# Swap by swap: a nanobody against a Spirochaetota glycosyltransferase 2-like protein

The target is a glycosyltransferase 2-like domain-containing protein from a Spirochaetota bacterium, possibly just one domain of it. The site combines a short strand with neighbouring helices, offering both acidic and hydrophobic surfaces.

Target sequence: MKPHGDTTVTVEGIVVRSKPRYSSNPEGIKNNWEQILKGASGLDRWILWADTDESFALTPEALEKVESFAASLKEHRCIALIFTVSNPIMPFYISKIKAVIGIPFFSSESGEEIKDFITQISTKN

Starting nanobody (VHH): QVQLVESGGGLVQAEGSLRLSCLVSGDISDIFILGWYRQAPGKQREFVARILSTGSTKYADSVRGRFTISKDNSKKTLYLQMGSLQPEDTAVYYCRLLSSFGYWGQGTQVTVSS

Co-folded model of the target and the binder:
Amino acid sequence: MKPHGDTTVTVEGIVVRSKPRYSSNPEGIKNNWEQILKGASGLDRWILWADTDESFALTPEALEKVESFAASLKEHRCIALIFTVSNPIMPFYISKIKAVIGIPFFSSESGEEIKDFITQISTKN
Amino acid sequence: QVQLVESGGGLVQAEGSLRLSCLVSGDISDIFILGWYRQAPGKQREFVARILSTGSTKYADSVRGRFTISKDNSKKTLYLQMGSLQPEDTAVYYCRLLSSFGYWGQGTQVTVSS
């Protein structure tokens, strides 16, 4: 099955920023995860920023994959997960993900608040 | 359950001062953002000030130099010291905590008379 959704991954310092757009299926989520891990490969500690927008959505099977990958974030040396809250479905996704992760979790509608979280996390040892 | 309870609002004359308090209860992360927002009748809620868990502060241009945000971690209380108050500062003032989720208080009315 072809990946659905459009995503880009960029790295600044210890922040791996994923920008998923549109509806993502399981194959799209697998592709996004592989890009995230590639971006993090040279980092001893890193922050994942899931920078969604209003177009973002997950199929039910895609959400299950996201939960599985999120559960493994600590083992991949990720030290925090930050979500942009971009549309009404996001709180539902976030509640599922928060239930399975073993690392600090943050969310906000505001880019300025997210930058404030990043600064605080980055300056802790 | 996180709860935010504002107090200290009231009626004050122009050029006067007022101190708002916000009591934070419940379990929160070591990393957080505490802030004040305000909403005048018929307007959108606007940013006033915020303080990070590190103590770093930021202010809206309209209040910089007149307002001071601070926190007392032992009392779990956020403060907003408001000086040189003007009628355009009249609004409902809301406490905000951002941690894993965002939380709002119920608000406290500040009315500045000329």

Numbering runs sequentially along each chain, not by an antibody scheme. The binder's CDR1 and CDR2 lie along the target helix carrying E112, E113, D116, F117 and Q120, while CDR3 reaches the F105–S108 strand and the helix bearing I94 and K98.

All structures and all effects on binding here are computed rather than measured. Each round is compared with the parent, meaning the best design so far.

## Round 1: R96K

Following R96K, predicted binding is sharply reduced. In the parent, R96 of CDR3 forms salt bridges with target E109 and E113, whereas the variant cannot be placed reliably. Lysine keeps the charge, so arginine's reach and broad guanidinium group are probably what suit this pair of acids.

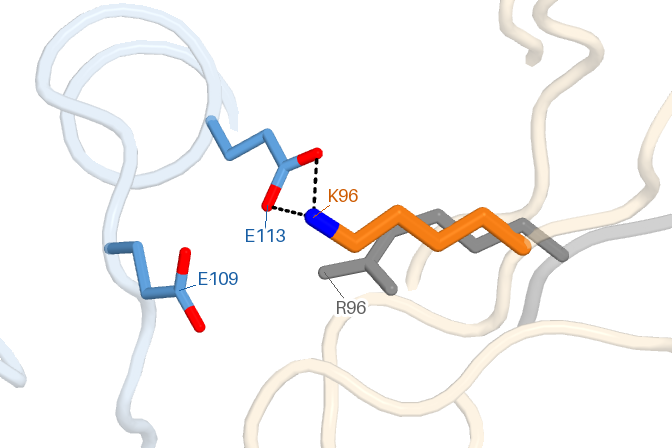
R96K, with the old side chain in gray, the new one in orange, and target E109 and E113 in blue. These views use one predicted model apiece and draw its polar contacts as dashes; a bond that most other predictions lack is treated as absent in the text.

## Round 2: K58D

Introducing K58D greatly decreases the binder's predicted affinity. K58 in CDR2 pairs with target E112, and with aspartate no trustworthy complex emerges. The likely cause is that an attraction has become a repulsion.

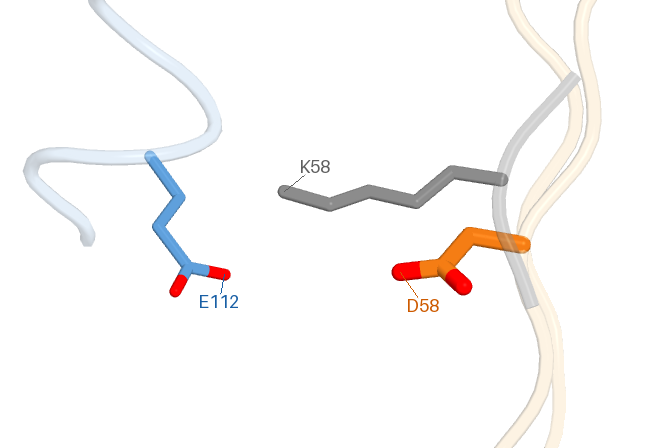
K58D beside target E112.

## Round 3: R50K

For this binder, R50K is predicted to be roughly binding-neutral. R50 in CDR2 forms a salt bridge with target D116, and lysine keeps it while also reaching E112. Either positive side chain seems to serve here, and the parent retains arginine.

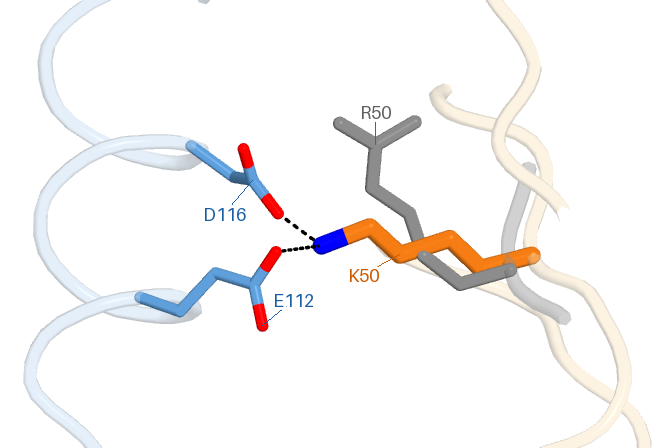
R50K with target E112 and D116.

## Round 4: L98E

The L98E variant is expected to bind the target worse. L98 in CDR3 rests against target S108, E113 and F117, and the variant has no dependable placement. Glutamate would plausibly put a partly buried negative charge beside that of E113.

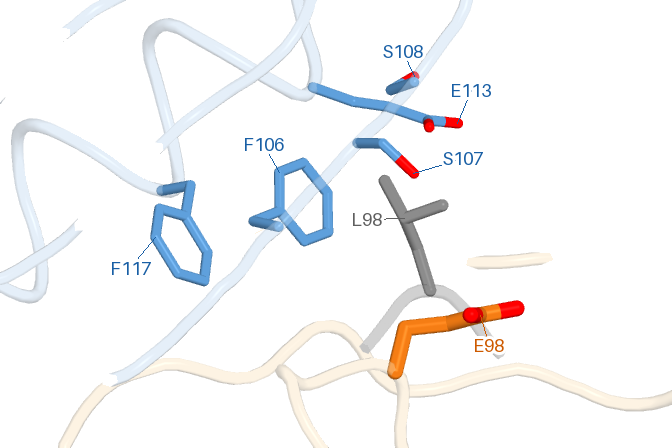
L98E among target S108, E113 and F117.

## Round 5: F101L

Following F101L, modelled binding falls steeply. F101 in CDR3 lies against target I94 and K98, but the leucine variant finds no convincing fit. Hydrophobicity alone appears insufficient, perhaps because a flat ring covers this helix surface better.

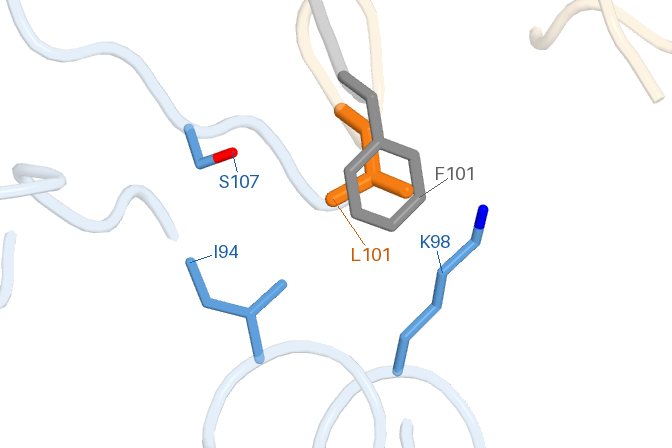
F101L near target I94, K98 and S107.

## Round 6: S53N+L98F

Introducing S53N+L98F strongly decreases computed affinity. In the parent, S53 of CDR2 hydrogen-bonds to target Q120 through both backbone and side chain, while L98 touches target S108, E113 and F117. The variant's binding mode is uncertain. Either larger residue could crowd the interface, and this round cannot separate them.

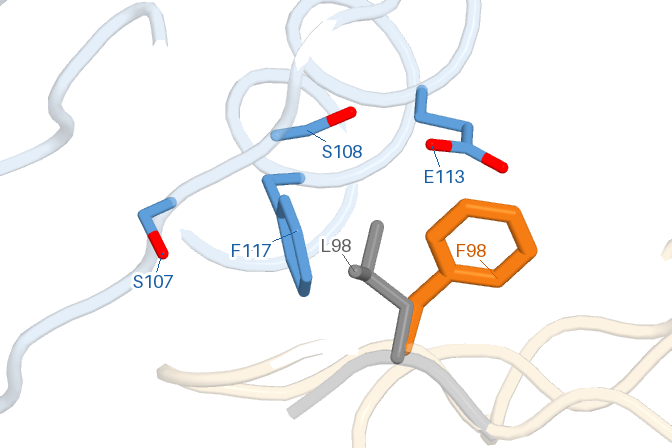
L98F near target S107, S108, E113 and F117, with the variant laid onto the parent's pose.

## Round 7: F101Y

For this binder, F101Y makes little difference to predicted binding. Tyrosine keeps the contact with target K98 but loses I94, while binder S100 gains a backbone-to-backbone hydrogen bond with target S107. A similarly sized ring seems acceptable, and the starting design remains the parent.

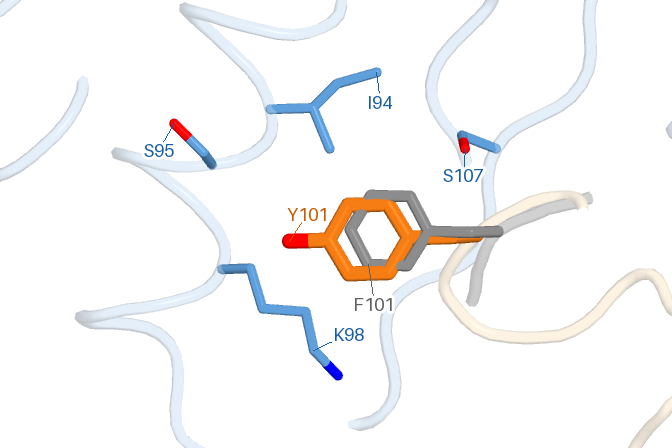
F101Y with target I94, S95, K98 and S107.

## Round 8: F32Y+S100T

The F32Y+S100T variant is predicted to bind better and becomes the parent. In CDR1, Y32 makes the same backbone hydrogen bond to target Q120 as F32 did. In CDR3, T100 keeps serine's hydrogen bonds to target F105 and S107 and adds packing against F105. It still touches target K98 but lacks serine's hydrogen bond there, and binder F101 loses its K98 contact. Threonine's extra methyl is a plausible contributor, though this round cannot divide the credit.

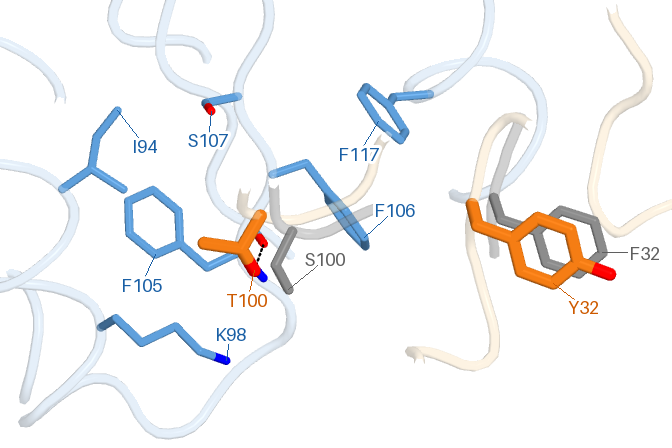
F32Y+S100T with target K98, F105, F106, S107 and F117.

## Round 9: L98F

Following L98F alone, predicted binding drops sharply. Leucine fits against target S108, E113 and F117, whereas phenylalanine yields no reliable complex. The ring is probably too bulky for the space between strand and helix. That could also account for round 6, without clearing S53N.

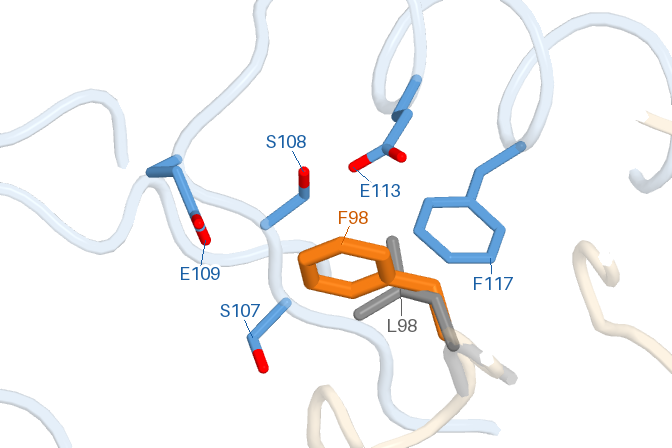
L98F among target S107, S108, E109, E113 and F117.

## Round 10: I31V

Introducing I31V decreases modelled affinity. I31 in CDR1 nestles among target F106, F117, Q120, I121 and K124. Valine, one carbon smaller, no longer reaches F117 or I121. Binder R50 gains packing against target D116, but this apparently cannot make up for an underfilled hydrophobic patch.

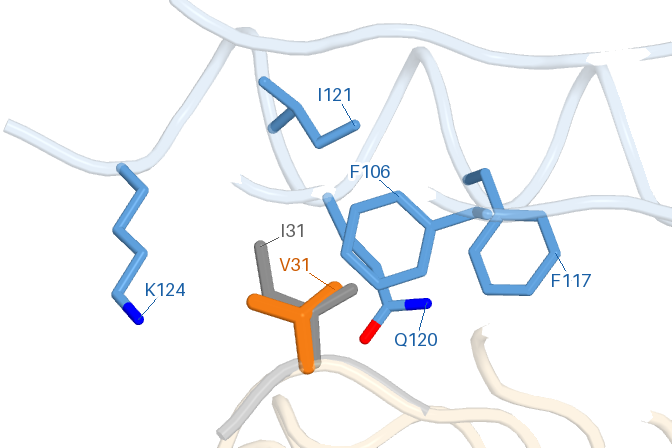
I31V with target F106, F117, Q120, I121 and K124.

## Round 11: R50A+L98D

For this binder, R50A+L98D severely hinders predicted binding, and the variant cannot be positioned with confidence. Alanine cannot form R50's salt bridge to target D116, and aspartate puts an acid where L98 meets target E113 and F117. Both swaps make the binder more negative opposite an acidic helix, so either could be responsible.

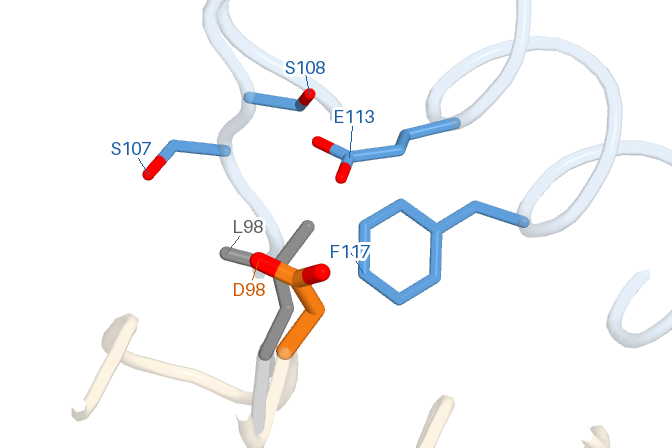
L98D near target S107, S108, E113 and F117, with the variant overlaid on the parent's pose.

## Round 12: T54Y

The T54Y variant is expected to bind better, and the swap joins F32Y+S100T in the parent. T54 in CDR2 only grazes target Q120, whereas tyrosine lies against it, probably covering surface that threonine leaves unused.

Other contacts shift too. Binder R50 gains packing against target D116, and binder K58 and R96 pick up salt bridges to D116 and E109, respectively. Meanwhile, binder D30 loses a salt bridge to target K124, and binder I31 and I33 lose touch with F117 and E113, respectively.

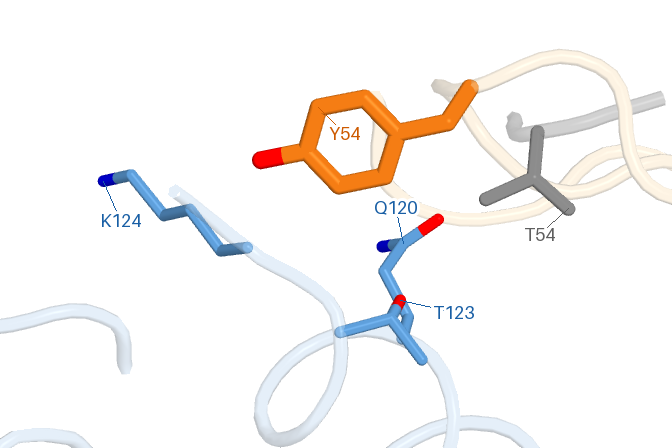
T54Y beside target Q120, T123 and K124.

## Round 13: T100S

Following T100S, computed binding is greatly reduced. Serine preserves the hydrogen bonds to the target strand but loses the packing against F105 and a hydrogen bond that T100 makes to K98 in this parent. Binder F101 regains contact with target K98. This reversal isolates one swap from round 8 and suggests that threonine's methyl matters, at least in the current background.

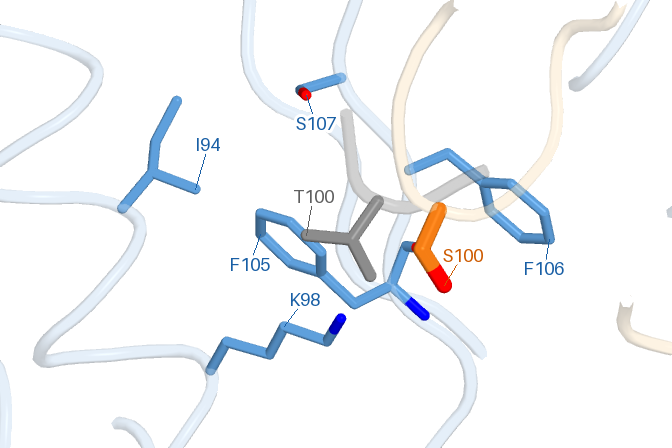
T100S with target K98, F105, F106 and S107.

## Round 14: T100P

Introducing T100P drastically decreases predicted affinity. T100 hydrogen-bonds to target K98, F105 and S107, while the proline variant settles into no credible pose. Proline has neither a hydroxyl nor a backbone NH, and it restricts the loop, so it probably disrupts pairing with the strand.

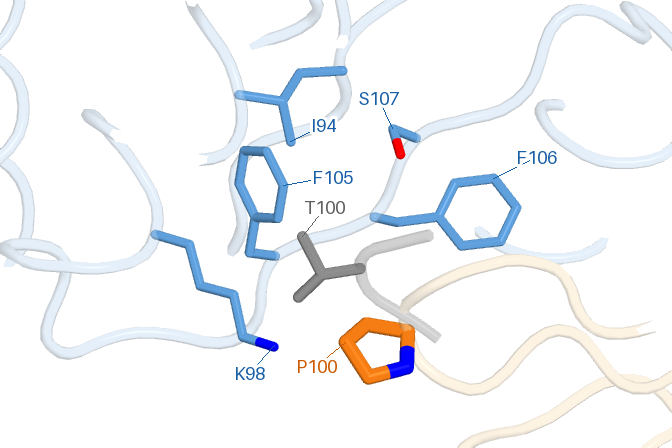
T100P near target K98, F105, F106 and S107.

## Round 15: F101W

For this binder, F101W strongly hinders modelled binding. In the current parent, F101 touches target P91, I94 and S95, and tryptophan keeps only P91 and I94. Binder R96 also loses its salt bridge to target E109, while binder L98 gains contact with target F106. The larger ring may displace CDR3, although these modest changes do not fully explain so large a drop.

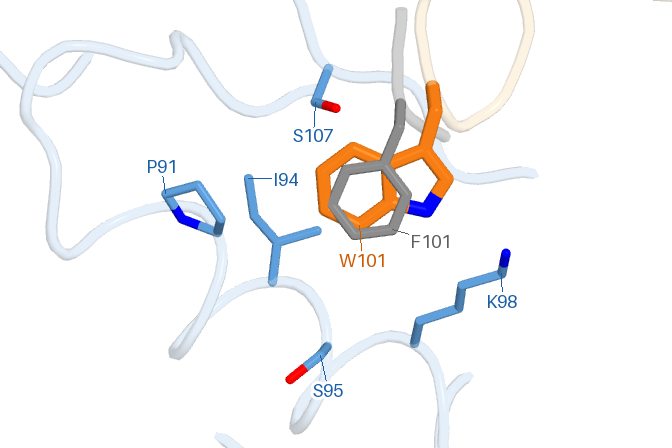
F101W with target P91, I94, S95 and K98.

## Round 16: L98Q

The L98Q variant is predicted to bind better and is carried forward. Glutamine retains leucine's packing against target E113 and F117 and adds a hydrogen bond to the S107 backbone. A slim, neutral amide probably suits this spot because it offers that bond without the charge of glutamate or aspartate, or the bulk of phenylalanine.

The CDR1 contacts lost in round 12 return, while that round's new contacts with target D116 disappear. Binder framework residue Y37 also loses its hydrogen bond to target E113.

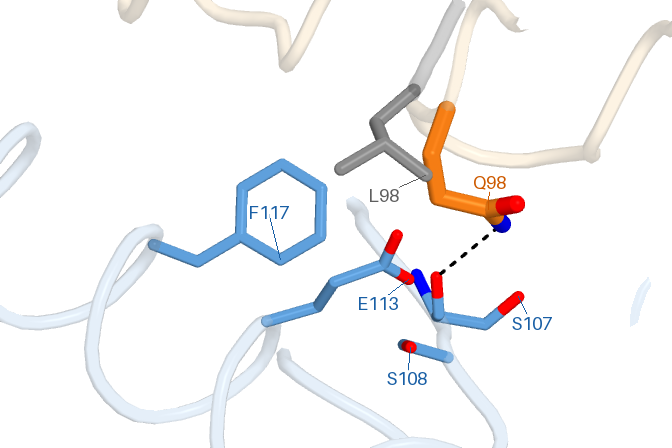
L98Q among target S107, S108, E113 and F117.

## Round 17: Y54F

Following Y54F, predicted binding is essentially unaltered. Phenylalanine leans on target Q120 as tyrosine does, and binder T100 picks up packing against target K98. The hydroxyl therefore looks dispensable, though the parent keeps Y54.

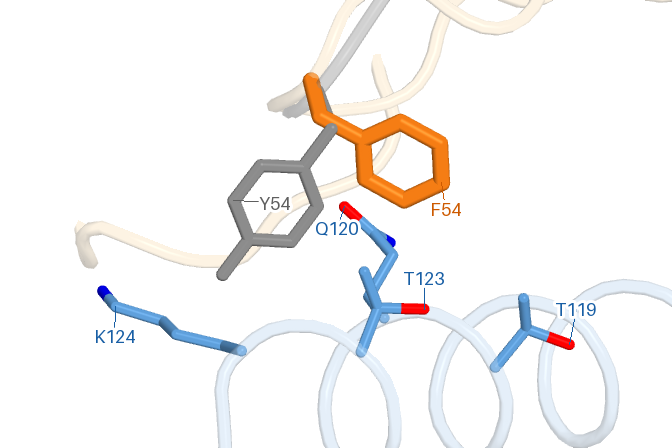
Y54F beside target T119, Q120, T123 and K124.

## Round 18: L52S+Y54H

Introducing L52S+Y54H decreases expected affinity. L52 in CDR2 sits against target D116 and Q120, which serine scarcely reaches, while H54 maintains the contact with Q120. Binder R50 gains a salt bridge to target E112, and binder Q98 loses its packing against E113. The missing leucine surface is a reasonable suspect, but neither swap is tested alone.

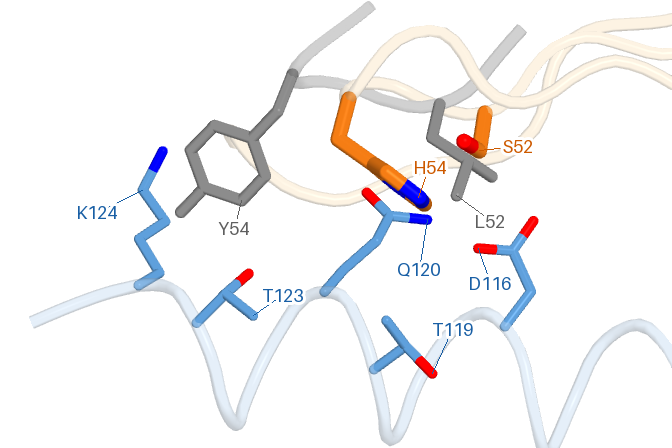
L52S+Y54H with target D116, T119, Q120 and T123.

## The resulting design

The best design overall is the parent from round 16, carrying F32Y+T54Y+L98Q+S100T. It is predicted to bind far better than the starting nanobody, and its interface is modelled with confidence.

Final sequence: QVQLVESGGGLVQAEGSLRLSCLVSGDISDIYILGWYRQAPGKQREFVARILSYGSTKYADSVRGRFTISKDNSKKTLYLQMGSLQPEDTAVYYCRLQSTFGYWGQGTQVTVSS

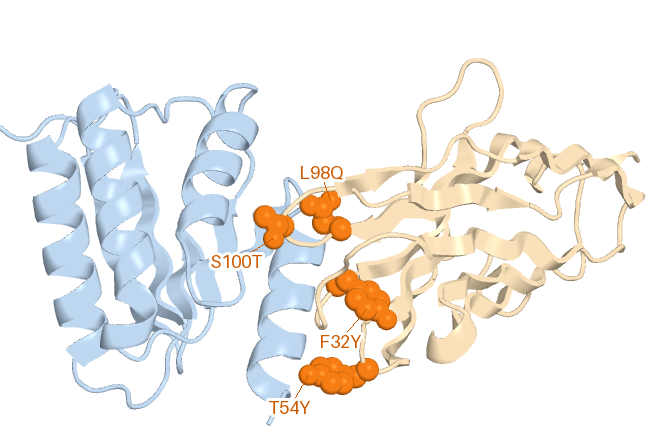
The final complex, with the target in pale blue, the binder in pale orange, and side chains that differ from the start as orange spheres.

## What this target wants from a binder

Along the target strand, the predictions favor a CDR3 that combines hydrogen bonding with a close fit: glutamine at binder position 98 to reach the S107 backbone, and threonine at 100 to bond with and touch F105. Position 101 does best with phenylalanine or tyrosine against the adjacent helix.

Around target F117 and Q120, they favor isoleucine at binder position 31 and a tyrosine or phenylalanine ring at 54. Binder I33, L52, S53 and the backbone of residue 32 also contact this helix, though their individual contributions, like that of F32Y, remain untested. Facing the target's acidic E112, E113 and D116, positive charge is preferred: arginine at 96, lysine at 58, and either at 50.

The predictions argue against acids at binder positions 58 and 98, phenylalanine at 98, and proline at 100. They also warn against swaps that merely look conservative, since R96K, I31V, T100S, F101L and F101W each lower computed binding.